Client: How can a binder grip a site where a few greasy side chains lie among charged groups and exposed backbone? The target is 7,8-dihydroneopterin aldolase from Opitutae.

Target sequence: MKKTRIKLKDLAFFARHGLTEEEAKLGQRFKIDVIVELNDQAAYETDDADNTVNYVEIYALVQSIFETKRFNLIEACANAIASSLLEDFPAIESATVTVKKPSVPVNCICDYFAAEVTICR

Starting minibinder, 76 residues: MSEEELKALLEKLKEILEEYKEKGYVSQELMDSLAAEHGEHMANYIKQYQNDPEHFKDDLEMIVKNAKEAIKEAQQ

This is the structural model for those sequences.
């Protein structure tokens, strides 16, 4: 069985997610990765737009959740986005959402901290 | 944070933003003064945005805007 993935990488949003006062009051830049797998009815076999998912619509949903809600935990943010993708797009079989913080308040040497949630139908 | 702390922080953040707009970077002297006045944690928090220079100015502008909103909330 062939599987089709749609990937959106490094979607950048500024938001006030986080537990610290600085994060909640001042905000920071997040990067989000989204990977969705489509069900067995792949658009590439039919060349039919009705059998695929429009990644512009995926972006809009991610933006809406990320910018209109506030989360203390980035894993809760990732879970909310993944759950909504499955609810709004029946063609999605699974969604993997990674919410990345480009730096950390504890001054450790790393590129980012992240939370990643995978939800399967 | 108290209203007075937020106001002092806001003025420092505006200085940092103005220096960046003028020079394209923020001097170590200004970052050191941020740490001295508002703590190493705050200085490290602001410094992290220099790691993403494509967004640094826009993010600092958003932080300044959010600091202003936090002051208004503290006054009510």
């Amino acid at each position: 069985m062939k599987k089709t993935r749609i990937k959106l990488k490094d979607l950048a949003f500024f938001a006030r997610h986080g537990l610290t006062e600085e994060e909640a009051k001042l905000g920071q830049r997040f990067k989000i990765d989204v990977i969705v797998e489509l069900n067995d009815q792949a658009a590439y076999e039919t060349d039919d737009a009705d059998n695929t998912v429009n990644y512009v619509e995926i972006y809009a949903l991610v933006q809406s959740i990320f910018e209109t809600k506030r989360f203390n935990l980035i894993e809760a943010c990732a879970n909310a986005i993944a759950s909504s993708l499955l609810e709004d797009f029946p063609a999605i079989e699974s969604a993997t959402v990674t919410v990345k913080k480009p730096s950390v308040p504890v001054n450790c040497i790393c590129d980012y901290f992240a939370a990643e949630v995978t939800i399967c139908r | 944070m108290s209203e007075e702390e937020l106001k002092a922080l806001l003025e420092k953040l505006k200085e940092i933003l103005e220096e960046y707009k003028e020079k394209g970077y923020v001097s170590q002297e200004l970052m050191d003064s941020l740490a001295a006045e508002h703590g190493e944690h705050m200085a490290n928090y602001i410094k992290q945005y220099q790691n993403d220079p494509e967004h640094f100015k826009d993010d600092l502008e958003m932080i300044v805007k959010n600091a202003k909103e936090a002051i208004k909330e503290a006054q009510q």

Consultant: It has to cover the nonpolar patches while offering partners to polar groups that lose their water. All the structures and binding outcomes here are computed predictions, not measurements.

Client: Suppose the binder changes Tyr45 to Trp, Tyr49 to Phe and Asp59 to Asn.

Consultant: Both tyrosines hydrogen-bond to the target backbone at Gly27, Tyr45 also at Glu22, and Asp59 forms a salt bridge with target Arg29. The mutant ranks about the same, so the start remains the current lead. The new rings lose those bonds but still touch the target, and Asn59 hydrogen-bonds to Arg29, which may soften the loss.

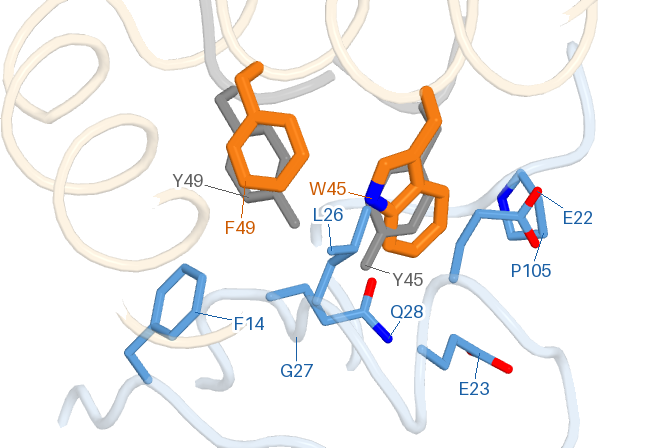
Binder Tyr45 to Trp and Tyr49 to Phe near target Glu22, Gly27 and Gln28, with old side chains gray, new ones orange and target residues blue. These views use one predicted model apiece and draw its polar contacts as dashes; a bond that most other predictions lack is treated as absent in the text.

Client: What about His55 to Asp, Asp59 to Trp and Met62 to Tyr?

Consultant: His55 and Asp59 meet target Arg29, while Asp59 and Met62 lie against target Phe14. The ranking hardly moves. Asp55 takes over the salt bridge, both new rings contact Phe14, and Tyr62 bonds to the backbone of target Ala15. Contacts lost along helix 3 may offset these additions.

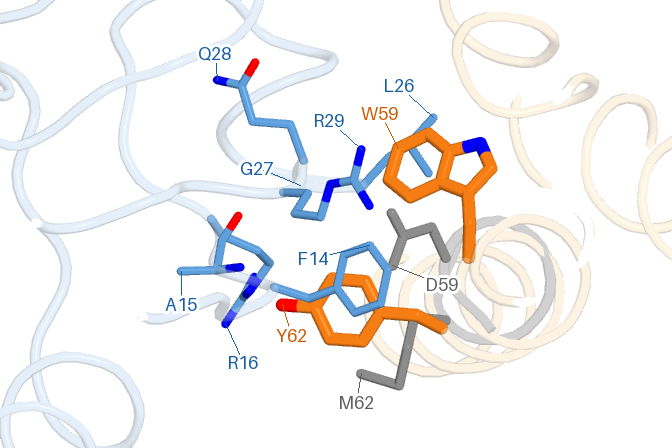
Binder Asp59 to Trp and Met62 to Tyr beside target Phe14, Ala15 and Arg29.

Client: And Tyr45 to Thr alone?

Consultant: Besides its backbone bonds, Tyr45 rests against target Glu22, Glu23 and Leu26. Predicted binding is essentially unchanged. Thr45 only grazes target Ser103, so the contacts do not explain why it is tolerated.

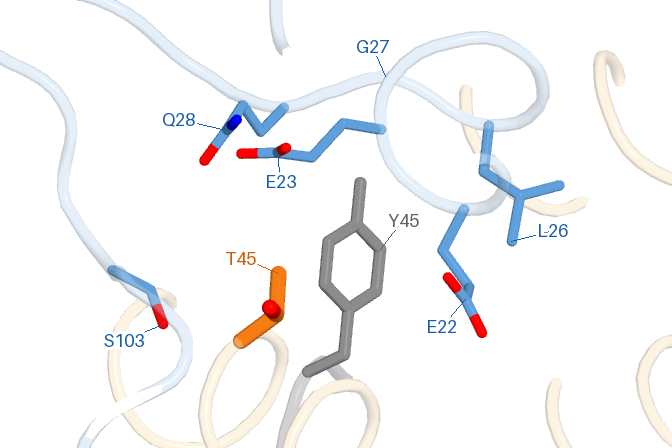
Binder Tyr45 to Thr with target Glu22, Leu26 and Ser103.

Client: What does Asn66 to Asp do?

Consultant: Asn66, on helix 4, touches target Leu26 and hydrogen-bonds to its backbone. This is a large predicted loss, and no reliable binding arrangement emerges. The amide probably donates a hydrogen bond to a backbone carbonyl. Aspartate has nearly the same shape, but its charged carboxylate cannot donate.

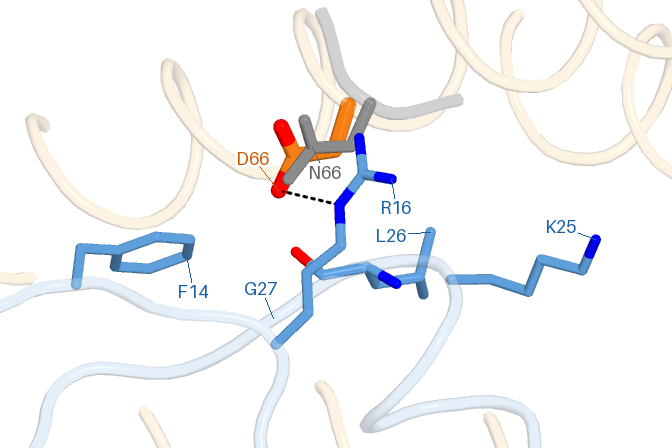
Binder Asn66 to Asp near target Arg16 and Leu26.

Client: How about His41 to Tyr, Met42 to Lys and His55 to Met?

Consultant: His41 hydrogen-bonds to target Glu22, Met42 touches target Glu22 and Leu26, and His55 leans on target Arg29. The mutant ranks level with the current lead. Tyr41 and Met55 preserve the packing, and Lys42 pairs with Glu22. That salt bridge may just balance the lost hydrogen bond and Leu26 contact.

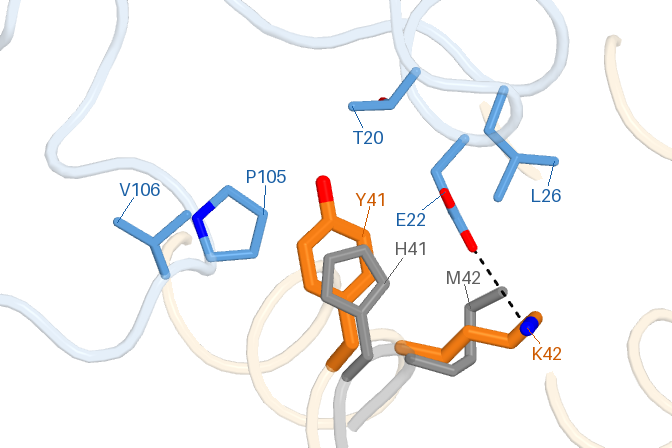
Binder His41 to Tyr and Met42 to Lys around target Glu22, Leu26 and Pro105.

Client: Take Glu29 to Ala, Met42 to Leu and Asn66 to Gln.

Consultant: Binder Glu29, on helix 2, has no lasting target contact, whereas Met42 and Asn66 both meet target Leu26. This mutant ranks worse. Leu42 scarcely reaches the target, and Gln66 touches Leu26 without the backbone bond. The longer amide may be misplaced, though its effect cannot be separated from the others.

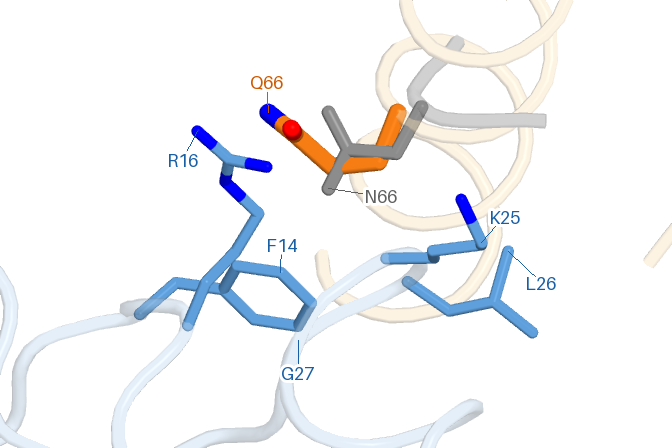
Binder Asn66 to Gln beside target Leu26 and Gly27.

Client: And Asn66 to Leu by itself?

Consultant: That replaces the amide bonded to target Leu26 with a hydrocarbon, and gives a poorer predicted binder. Leu66 nestles against target Phe14, Arg16 and Leu26, yet the wider packing apparently cannot repay the missing hydrogen bond.

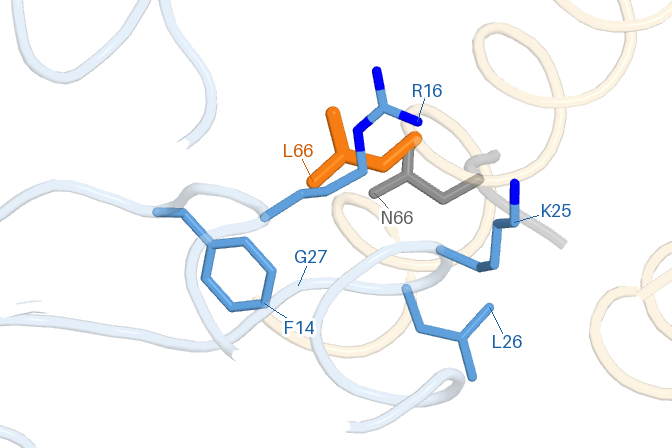
Binder Asn66 to Leu among target Phe14, Arg16 and Leu26.

Client: What happens with Asp59 to Glu, Met62 to Tyr and Asn66 to Val?

Consultant: Asp59 pairs with target Arg29, Met62 covers target Phe14, and Asn66 holds the backbone of target Leu26. The combination is predicted to destabilize the complex greatly, leaving no dependable pose. Valine's inability to make the Asn66 bond is a plausible cause, although the other mutations may contribute.

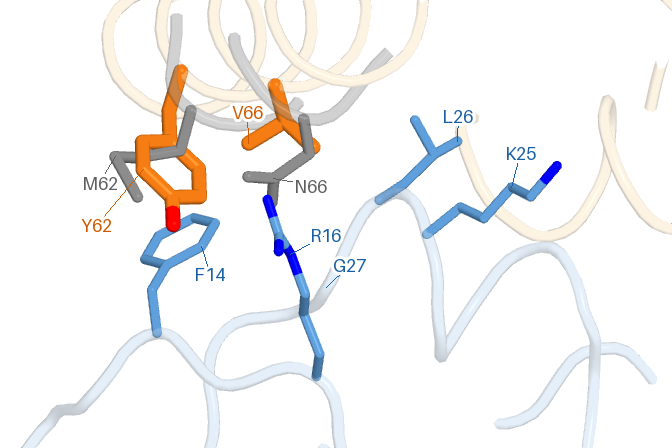
Binder Asn66 to Val and Met62 to Tyr near target Phe14 and Leu26.

Client: Consider His55 to Phe, Phe56 to Tyr and Ile63 to Tyr.

Consultant: On helix 4, His55 touches target Arg29, Phe56 has no steady target partner, and Ile63 contacts target Phe14 and Leu26. The mutant ranks better and becomes the current lead, carrying all three mutations forward. Phe55 spreads across target Ala12, Arg29 and Lys31, Tyr63 keeps isoleucine's partners, and Tyr56 stays off the interface. A ring lying on the hydrocarbon stems of arginine and lysine could explain the gain, but no mutation is isolated here.

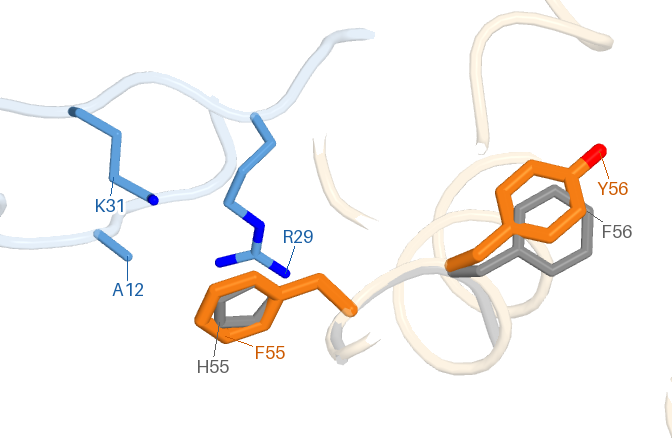
Binder His55 to Phe and Phe56 to Tyr with target Ala12, Arg29 and Lys31.

Client: From there, what about Ile46 to Trp?

Consultant: Ile46, on helix 3, just brushes target Leu26. The result is a predicted loss. Trp46 finds no stable target contact, and the binder shifts, gaining bonds to target Arg16 while losing contacts with target Glu21 and Glu22. The bulky ring may disturb how the helices sit.

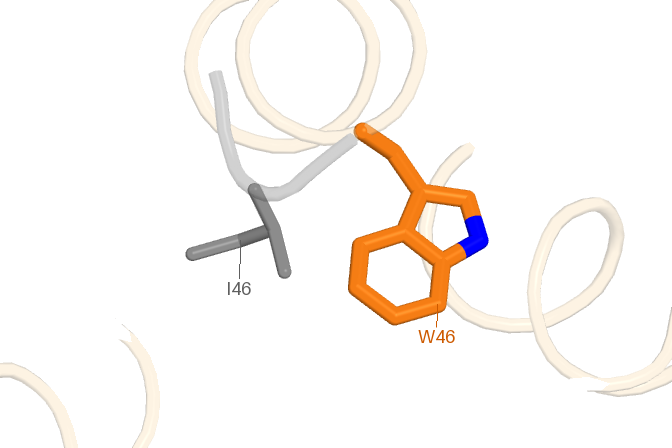
Binder Ile46 to Trp, with the old binder laid onto the new pose.

Client: And Tyr63 to Ala?

Consultant: Tyr63 lies against target Phe14 and Leu26. Alanine gives a better predicted binder, which becomes the current lead. Ala63 hardly reaches either residue, but binder Leu13 now meets Leu26, and binder Tyr45 settles against target Gly27 and Gln28. Removing bulk may let neighboring parts of the binder seat more closely.

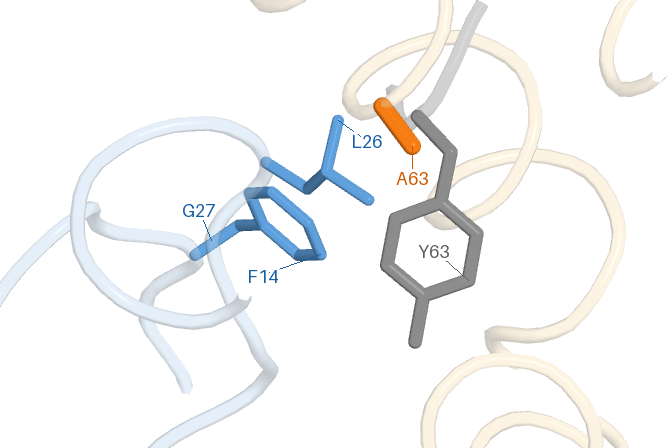
Binder Tyr63 to Ala beside target Phe14, Leu26 and Gly27.

Client: How do Tyr45 to Phe, Gln48 to Leu and Asp59 to Tyr fare?

Consultant: Tyr45 bonds to the backbone of target Gly27, Gln48 skims target Gln28, Pro102 and Ser103, and Asp59 pairs with target Arg29. Together the mutations rank worse. Phe45 retains its packing, Leu48 touches Pro102, and Tyr59 touches only target Phe14. Both Gly27 bonds, from binder positions 45 and 49, disappear along with the Asp59 salt bridge. These losses may add up, even though binder Tyr49 and Asp52 pick up bonds to Arg29.

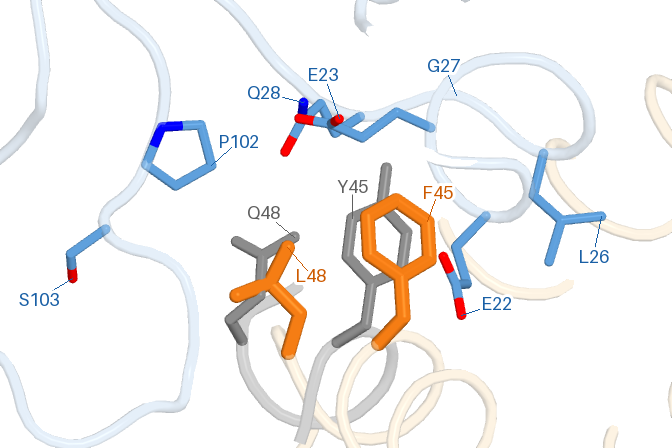
Binder Tyr45 to Phe and Gln48 to Leu near target Gly27, Gln28 and Pro102.

Client: What about Phe55 to Tyr?

Consultant: Phe55 rests on target Ala12 and Arg29. There is no appreciable predicted change, so phenylalanine stays. Tyr55 covers the same residues, suggesting that the hydroxyl adds little.

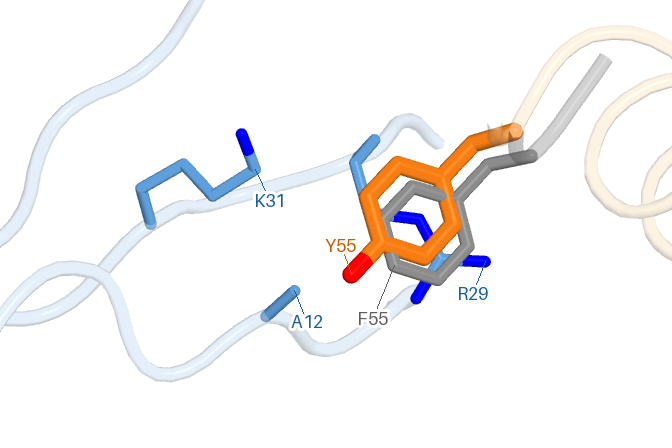
Binder Phe55 to Tyr with target Ala12, Arg29 and Lys31.

Client: Suppose we change Met42 to Asp, Ala63 to Glu and Glu73 to Pro.

Consultant: Met42 contacts target Glu22 and Leu26, Ala63 sits lightly by target Phe14 and Leu26, and Glu73 grazes target Arg16. The mutant ranks far worse and cannot be placed with confidence. Each mutation is suspect: Asp42 could repel Glu22, Glu63 brings charge to a greasy patch, and proline may disrupt helix 4.

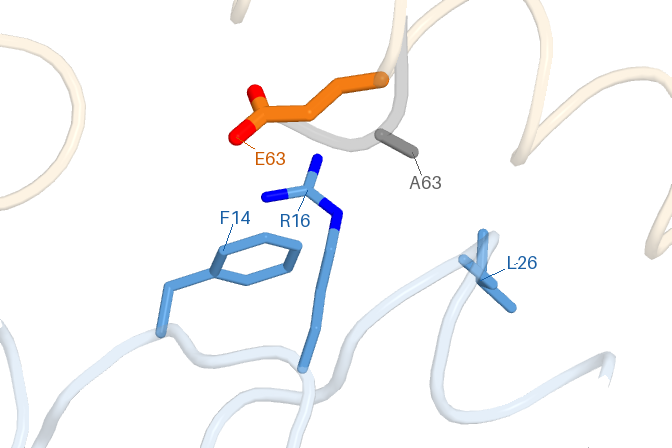
Binder Ala63 to Glu near target Phe14, Arg16 and Leu26.

Client: And Leu9 to Phe, Tyr45 to Arg and Met62 to Leu?

Consultant: Leu9, on helix 1, touches target Leu26, Tyr45 lies along target Glu22, Glu23, Gly27 and Gln28, and Met62 meets target Phe14. The predicted loss is large. With no trustworthy pose, disturbed packing around Leu26 and Phe14 is only a guess.

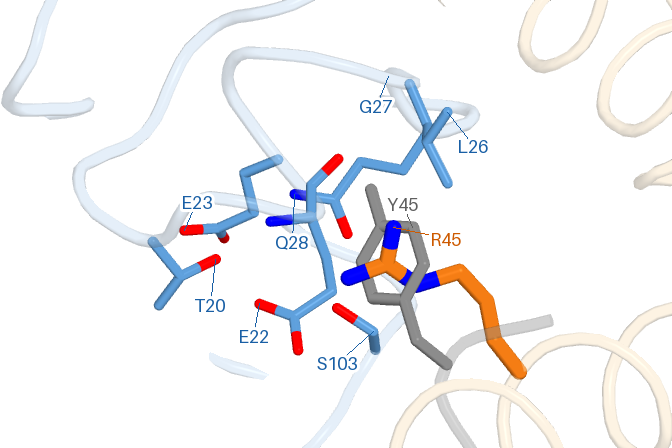
Binder Tyr45 to Arg near target Glu22, Glu23 and Gly27, with the mutant laid onto the earlier design's pose.

Client: What about Leu13 to Ile, His41 to Phe and Tyr45 to Arg?

Consultant: Leu13 contacts target Leu26, His41 brushes target Glu22, and Tyr45 bonds to target Gly27. This is a far poorer predicted binder, again without a reliable pose. Arg45 is common to both mutants and may fit badly despite the nearby glutamates, but it never appears alone.

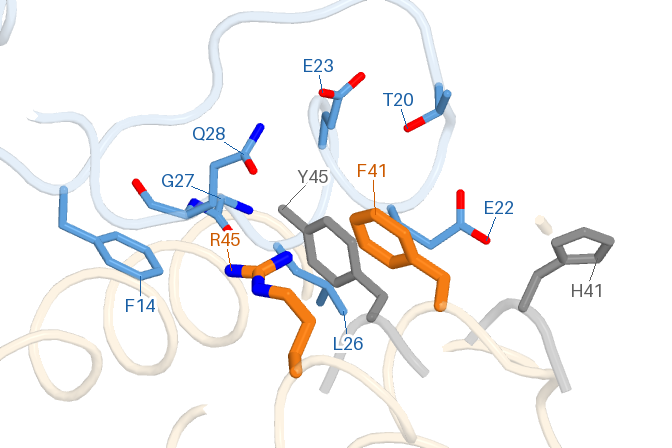
Binder Tyr45 to Arg and His41 to Phe near target Glu22 and Leu26, with the mutant laid onto the earlier design's pose.

Client: Which design comes out best overall?

Consultant: The one carrying His55 to Phe, Phe56 to Tyr and Ile63 to Ala. It ranks far better than the start, with a confidently predicted interface.

Final sequence: MSEEELKALLEKLKEILEEYKEKGYVSQELMDSLAAEHGEHMANYIKQYQNDPEFYKDDLEMAVKNAKEAIKEAQQ

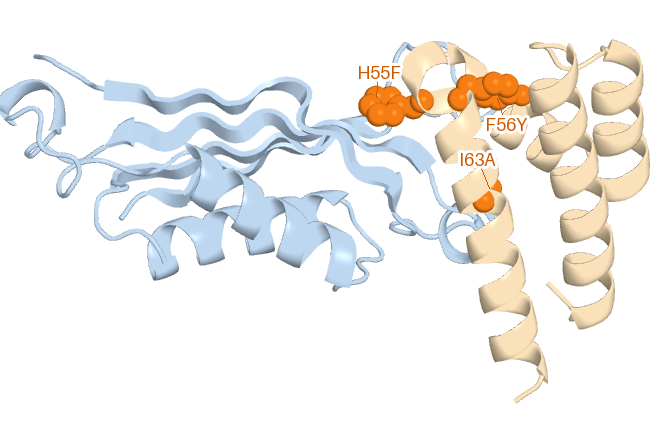
The final complex, with the target pale blue, the binder pale orange and side chains that differ from the start as orange spheres.

Client: So what does this target want from a binder?

Consultant: The predictions most clearly favor binder Asn66, a short amide that bonds to the backbone of target Leu26. Every mutant replacing it ranks worse. They also favor a nonpolar surround, with binder Leu9, Leu13 and Met42 on target Leu26, and binder Tyr49 and Met62 on target Phe14. Between these patches, binder position 63 does better with alanine than with tyrosine.

Along the target's strands, Phe or Tyr suits binder position 55, while binder Asp59 and Asp52 pair with target Arg29 and Lys31, respectively. Binder Tyr45 and Tyr49 bond to the backbone of target Gly27, though the starting design tolerates losing those bonds.

The predictions argue against tryptophan at binder position 46 and, less certainly because they come with other mutations, against arginine at 45, acids at 42 and 63, and proline at 73. Above all, they disfavor trading the Asn66 hydrogen bond for extra nonpolar contact.